The starting design was a 65-residue minibinder, one helix followed by five strands, modelled against a DsbA family protein from Serratia. All structures and outcomes here came from computation, and none was checked by experiment.

Target sequence: MQPAEAESLSFISPEKIEQSPLQDDNTIVEVFSYACHYCEVNESGVAELEKRLPAGAKLVRLHLSDDSQAGMAAFAPLFATLTIMGIEAQHRPAAYRAIIKENLNLADDKQLSAWLTANGIDEAAYRQARESERVKALLAHMTAVSRYYQINATPSFIVNRKWLALQDREFSAFSRQLLSLLQHDKPLVPRCACSRFGGIWPGATAWTRWPAYRLPVPGWATA

Starting binder: MNPMERRLEELVEEGKYVLVLQRPDETGYKVFRSVRTGRYYAIDKDGIFLIYNDEEEKFYAMQLV

Co-folded model of the target and the binder:
Amino acid sequence: MQPAEAESLSFISPEKIEQSPLQDDNTIVEVFSYACHYCEVNESGVAELEKRLPAGAKLVRLHLSDDSQAGMAAFAPLFATLTIMGIEAQHRPAAYRAIIKENLNLADDKQLSAWLTANGIDEAAYRQARESERVKALLAHMTAVSRYYQINATPSFIVNRKWLALQDREFSAFSRQLLSLLQHDKPLVPRCACSRFGGIWPGATAWTRWPAYRLPVPGWATA
Amino acid sequence: MNPMERRLEELVEEGKYVLVLQRPDETGYKVFRSVRTGRYYAIDKDGIFLIYNDEEEKFYAMQLV
Repeated sequence: MQPAEAESLSFISPEKIEQSPLQDDNTIVEVFSYACHYCEVNESGVAELEKRLPAGAKLVRLHLSDDSQAGMAAFAPLFATLTIMGIEAQHRPAAYRAIIKENLNLADDKQLSAWLTANGIDEAAYRQARESERVKALLAHMTAVSRYYQINATPSFIVNRKWLALQDREFSAFSRQLLSLLQHDKPLVPRCACSRFGGIWPGATAWTRWPAYRLPVPGWATA
Repeated sequence: MNPMERRLEELVEEGKYVLVLQRPDETGYKVFRSVRTGRYYAIDKDGIFLIYNDEEEKFYAMQLV
């Protein structure tokens, strides 16, 4: 396990990687949450990244998960169940919309039932899958991944079990970075950032434009 | 204080990061610079984590968990 660091790219040493719950190389794993607006905004970019993977490589989505199943992790059971039923990709946009834009709590049983019905999902089949050993295993796996990699922000990207990357550039350029980590085991070399400002922060003027990046807190998180 | 903010404060105490700006307004932004990479990172009071890209002159936001 690596220490919690603020850096946009982290690397796990070969000795520590043996303990990872991820077993497959040649993968990009996105750790996301249905409650994460930034995850929703990037979904089209992630879909394009998946189309551009080299032969044999996979993109895997895992929901943020912990033992509490609260907060940003509250919807891990929904994700796991839809995944085991084979319908997660089909319903992912509706799950994002319900949780982020409509402020529904799909961890609440009545709201979940209404949502399943509204989206044409057989509730009996969903409930059966929800209690299956395959969903239990997937939940345990997602919790183990979230814990091992110390996922503290979403979306987070794990490449080849050993690189942990956060988006630090426009998503198509970020995808090239992820592909370089996947195919060549090294990051793209950025242009020298130190000379642009001489190591000096741009100042208070840049920060007056900051509010453009704030997003509303989902209603289920405040009440 | 969230765990990432606490960790950033610890990294400042260790000399690995520098606190370069703290806004006193309702946003509560703190801006940190990595000594190792020169990269800028920010946290606001609402749990938004930001990474500054100096070539693009833009921030990239994500949700702390």

The binder's strands met an aromatic patch around target Trp201, Trp207 and Trp210, and a target loop running from Leu166 to Glu170. Its helix and several polar side chains lay against the target's N-terminal segment, while its C-terminal end made backbone hydrogen bonds with target Asn152 and Thr154.

The first variant changed Pro3 to Arg in the binder's helix, where the proline had no lasting contact with the target. This was predicted to improve binding. The arginine hydrogen-bonded to target Asn152 and the backbone of Ile151, probably because its long side chain offered reach and donor groups that proline lacks. The variant became the parent sequence, the basis for the next comparison.

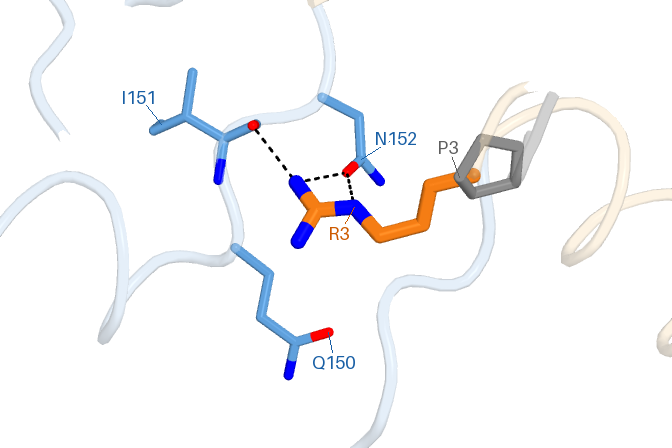
Pro3 to Arg beside target Gln150, Ile151 and Asn152, with the old side chain gray, the new one orange and target residues blue. Dashes in these pictures mark polar contacts in a single prediction; the text follows the consensus of the predictions, so the two can differ.

Next came Tyr29 to Leu, in a binder loop. The tyrosine had rested against target Trp210 and Tyr213 and hydrogen-bonded to the latter. The change was predicted to be advantageous and was kept. Leucine settled against target Trp207, which also gained contacts with binder Arg23 and Ala42. A smaller hydrophobic side chain may have let the binder fit the aromatic patch more closely, outweighing the lost hydrogen bond.

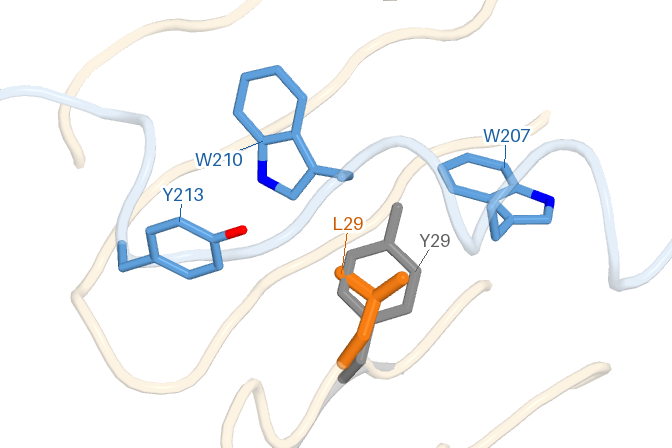
Tyr29 to Leu, with target Trp207, Trp210 and Tyr213.

In the binder's fifth strand, Leu64 to Ala shortened a side chain that only grazed target Met72, Asn152 and Ala153. This was predicted to be helpful, and it joined the parent sequence. Alanine also made little contact, but binder Arg3 gained a salt bridge to target Asp66 while losing its hydrogen bond to Asn152, among other shifts. Removing poorly used bulk may have let neighboring residues settle differently.

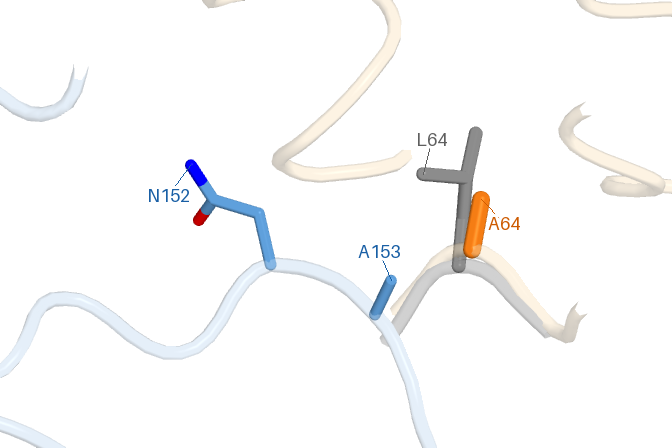
Binder Leu64 to Ala, near target Asn152 and Ala153.

Tyr17 to Arg altered the first strand, where the tyrosine lay on target Ala6 and hydrogen-bonded to the backbone of Glu5 and Glu7. The change was predicted to impair binding and was dropped. Arginine bonded to the backbone of target Pro3 instead. Its flexible chain apparently could not replace a ring and hydroxyl that supplied packing and hydrogen bonding together.

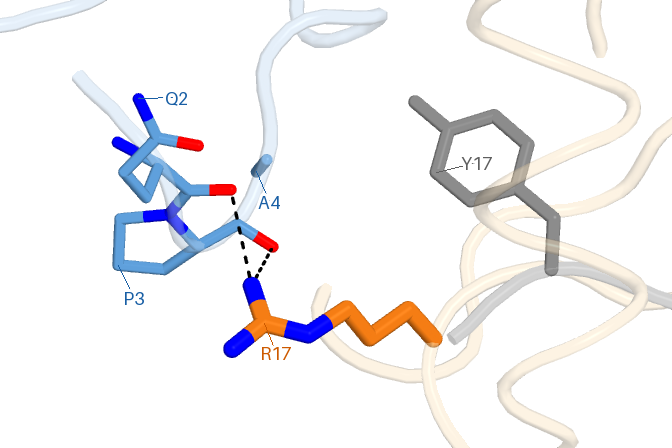
Tyr17 to Arg, with the old binder laid onto the new pose, near target Gln2, Pro3 and Ala4.

Ile48 to Tyr replaced a fourth-strand residue that leaned on target Tyr213. It was predicted to be tolerated, without benefit, so the parent sequence stood. The new ring met target Tyr38, while binder Leu29 and Leu50 lost contact with target Tyr213, suggesting an even exchange of packing.

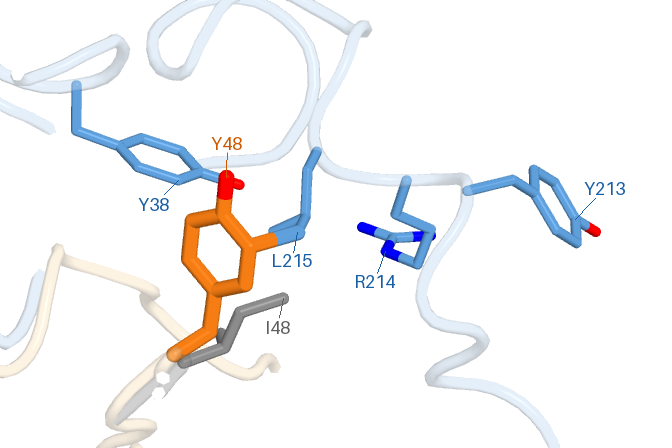
Ile48 to Tyr, among target Tyr38, Tyr213, Arg214 and Leu215.

In the second strand, Val31 to Leu lengthened a side chain touching target Trp207. This was predicted to be harmless but was not adopted. Leucine reached target Trp201 as well as Trp207, while binder Tyr40 lost contact with target Ile200, perhaps cancelling the gain.

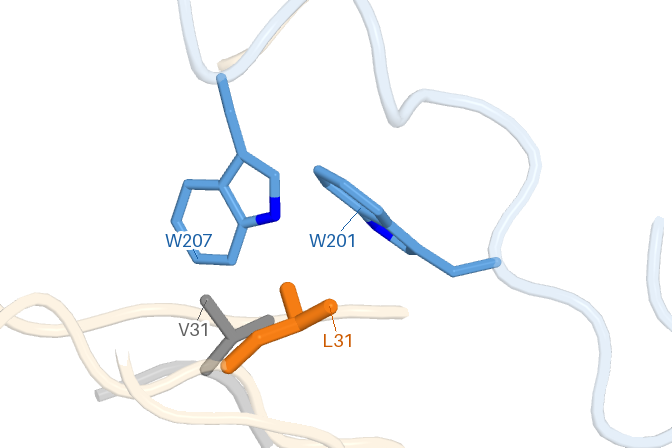
Val31 to Leu, beside target Trp201 and Trp207.

Arg39 to Trp changed a third-strand residue that hydrogen-bonded to target Ser8 and lay against Asp168, forming a salt bridge with it. The change was predicted to be severely damaging and was discarded. The variant could not be placed reliably on the target, so its contacts were unknown. Arginine had probably tied two target segments together, a role poorly suited to a bulky, uncharged ring.

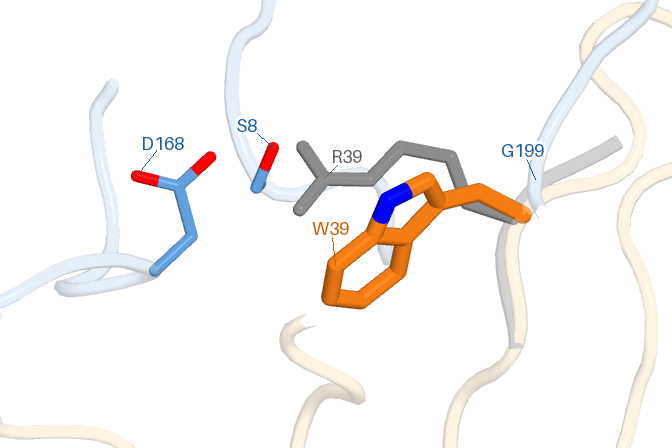
Arg39 to Trp, with the variant laid onto the parent's pose, near target Ser8, Asp168 and Gly199.

Leu50 to Phe enlarged a fourth-strand residue resting on target Tyr213. The effect was predicted to be neutral, and leucine stayed. Phenylalanine kept that contact and added target Trp220, but binder Ala61 lost its own contact with that tryptophan. Packing seemed to have been redistributed more than improved.

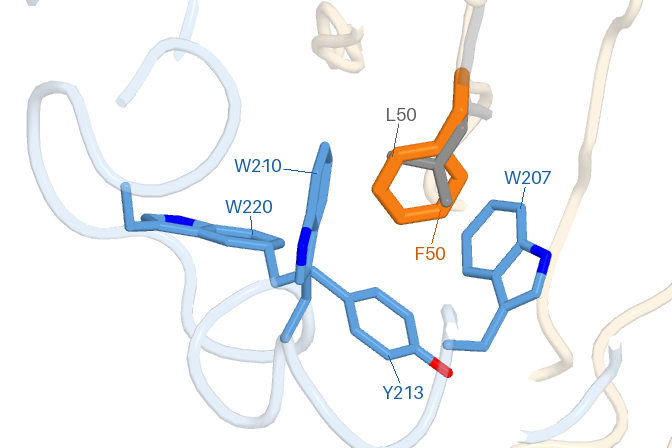
Leu50 to Phe, with target Trp207, Trp210, Tyr213 and Trp220.

Back in the first strand, Leu21 to Trp put a large ring where leucine had touched target Trp207. Predicted binding was about the same, and the parent sequence was retained. The ring found no additional partner, and some binder contacts with target Tyr213 and Trp220 disappeared. There appeared to be room for bulk here, but little use for it.

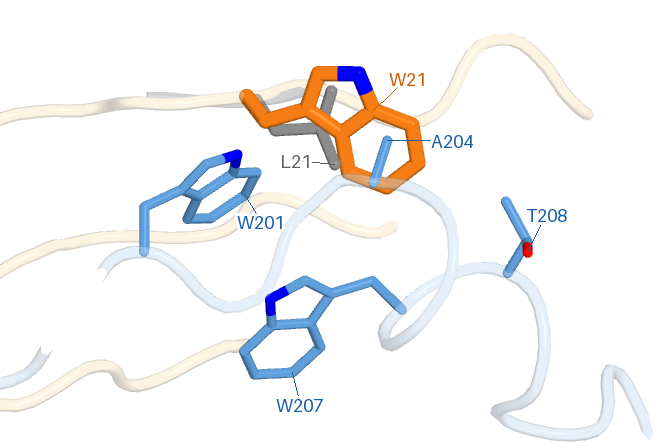
Leu21 to Trp, near target Trp201, Ala204, Trp207 and Thr208.

Asp46 to Trp replaced a loop residue that formed a salt bridge with target Arg214. This was predicted to be tolerated, though it was not carried forward. Tryptophan lay against the same arginine. Aromatic rings can interact favorably with arginine's flat, charged end, which may have made up for the missing salt bridge.

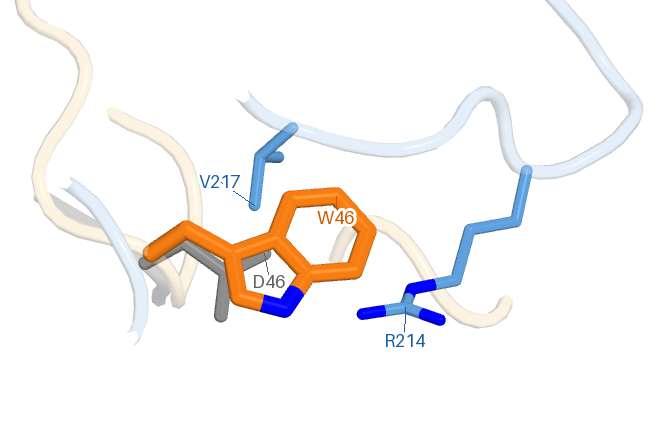
Asp46 to Trp, beside target Arg214 and Val217.

In another loop, Glu56 to Leu removed the charge from a side chain lying along target Arg169. The change was predicted to be harmless, and the parent sequence stayed as it was. Leucine preserved the contact, suggesting that it depended little on charge. Nearby, binder Lys58 gained a salt bridge to target Glu170, while binder Tyr60 rearranged its contacts.

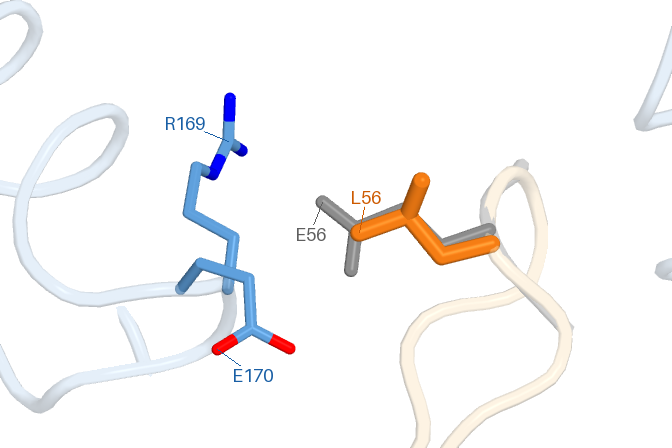
Glu56 to Leu, with target Arg169 and Glu170.

Met62 to His introduced a polar ring into the fifth strand, where methionine touched target Ala153 and Leu166. It was predicted to make little difference and was set aside. Histidine kept the Leu166 contact and hydrogen-bonded to the backbone of target Gln167, plausibly balancing the loss of packing on Ala153.

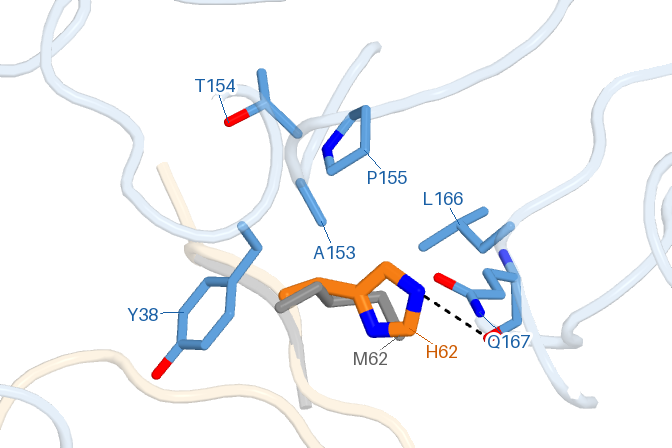
Met62 to His, among target Tyr38, Ala153, Thr154, Pro155, Leu166 and Gln167.

Glu55 to Asp shortened a loop residue that hydrogen-bonded to the backbone of target Arg191. The change was predicted to be neutral and was not kept. Aspartate rested against that arginine and formed a salt bridge with it, so one polar interaction seemed to have stood in for another.

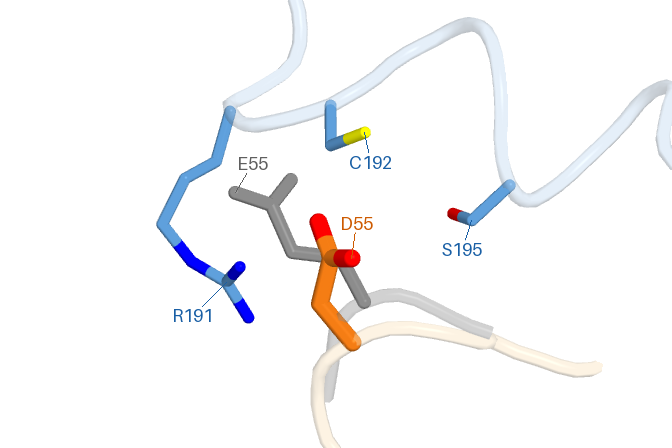
Glu55 to Asp, near target Arg191, Cys192 and Ser195.

Arg23 to His replaced a loop residue that donated a hydrogen bond to the backbone of target Trp207. This was predicted to be tolerated, with no gain, and arginine remained. Histidine made no persistent contact with the target. The bond was apparently dispensable, although contacts also shifted elsewhere.

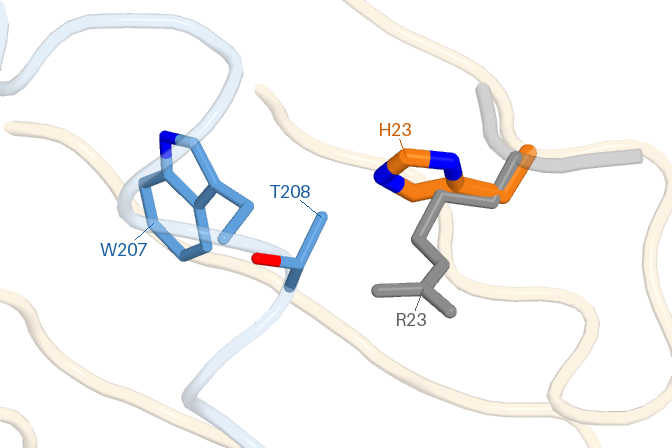
Arg23 to His, beside target Trp207 and Thr208.

Phe59 to Trp enlarged a fifth-strand ring nestled against target Ala206, Trp207 and Trp210. Binding was predicted to be essentially unchanged, so phenylalanine stayed. Tryptophan contacted target Trp210 and Tyr213, suggesting that the broad aromatic patch could accommodate either ring.

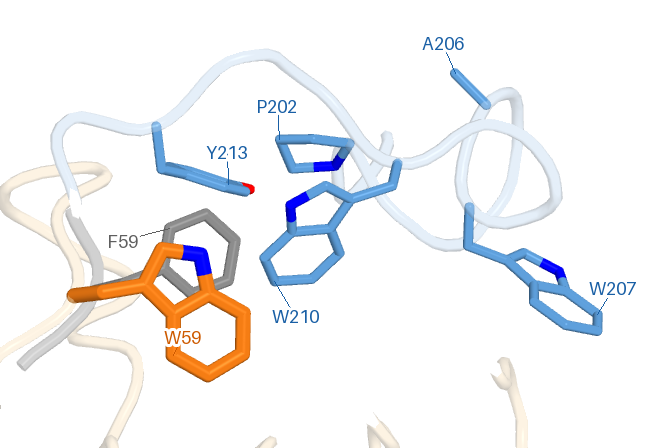
Phe59 to Trp, with target Pro202, Ala206, Trp207, Trp210 and Tyr213.

Thr27 to Asn changed a loop residue that sat against target Arg214. This was predicted to be harmless but was not taken up. Asparagine only brushed the arginine, which implied that the original contact contributed little.

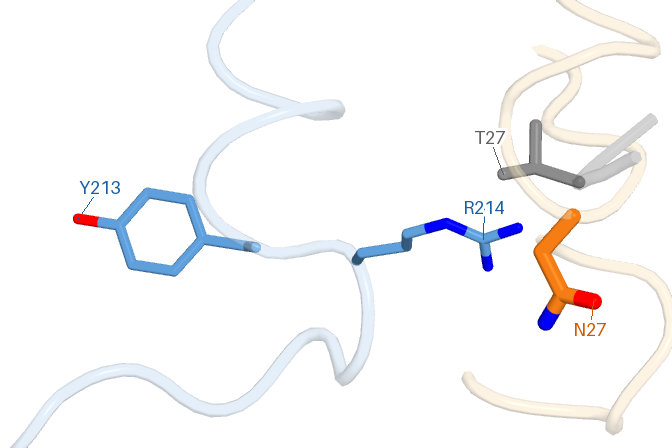
Thr27 to Asn, near target Tyr213 and Arg214.

The best design overall combined Pro3 to Arg, Tyr29 to Leu and Leu64 to Ala. It was predicted to bind far better than the starting design, and its interface was modelled with confidence.

Final binder: MNRMERRLEELVEEGKYVLVLQRPDETGLKVFRSVRTGRYYAIDKDGIFLIYNDEEEKFYAMQAV

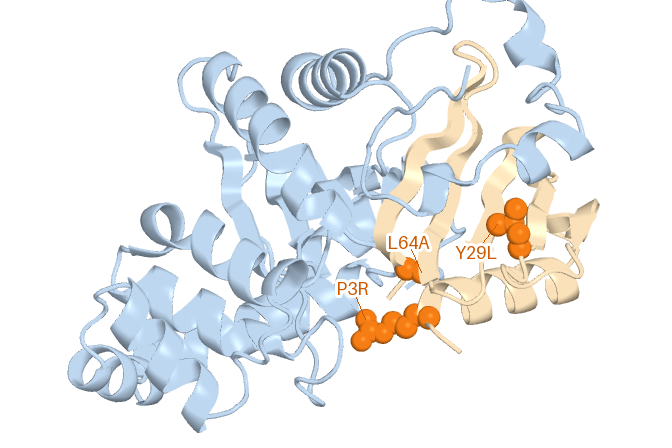
The final complex, with the target pale blue, the binder pale orange and the side chains that differ from the start as orange spheres.

Against this target, the predictions favored a binder with well-placed polar anchors. These were Arg39, linking target Ser8 and Asp168, Tyr17 along the target's N-terminal backbone, and Arg3, reaching target Asp66 and Ile151. They also favored leucine over tyrosine at binder position 29, which ended up against target Tyr213, and a small side chain at position 64, between the binder residues that paired with the target's backbone.

Binder positions 21, 31, 48, 50 and 59 covered the aromatic patch with hydrophobic side chains, and enlarging them one at a time brought no predicted gain. Positions 23, 27, 46, 55, 56 and 62 each accepted the one alternative tried. The changes to avoid, according to the predictions, were arginine in place of binder Tyr17 and, above all, tryptophan in place of binder Arg39.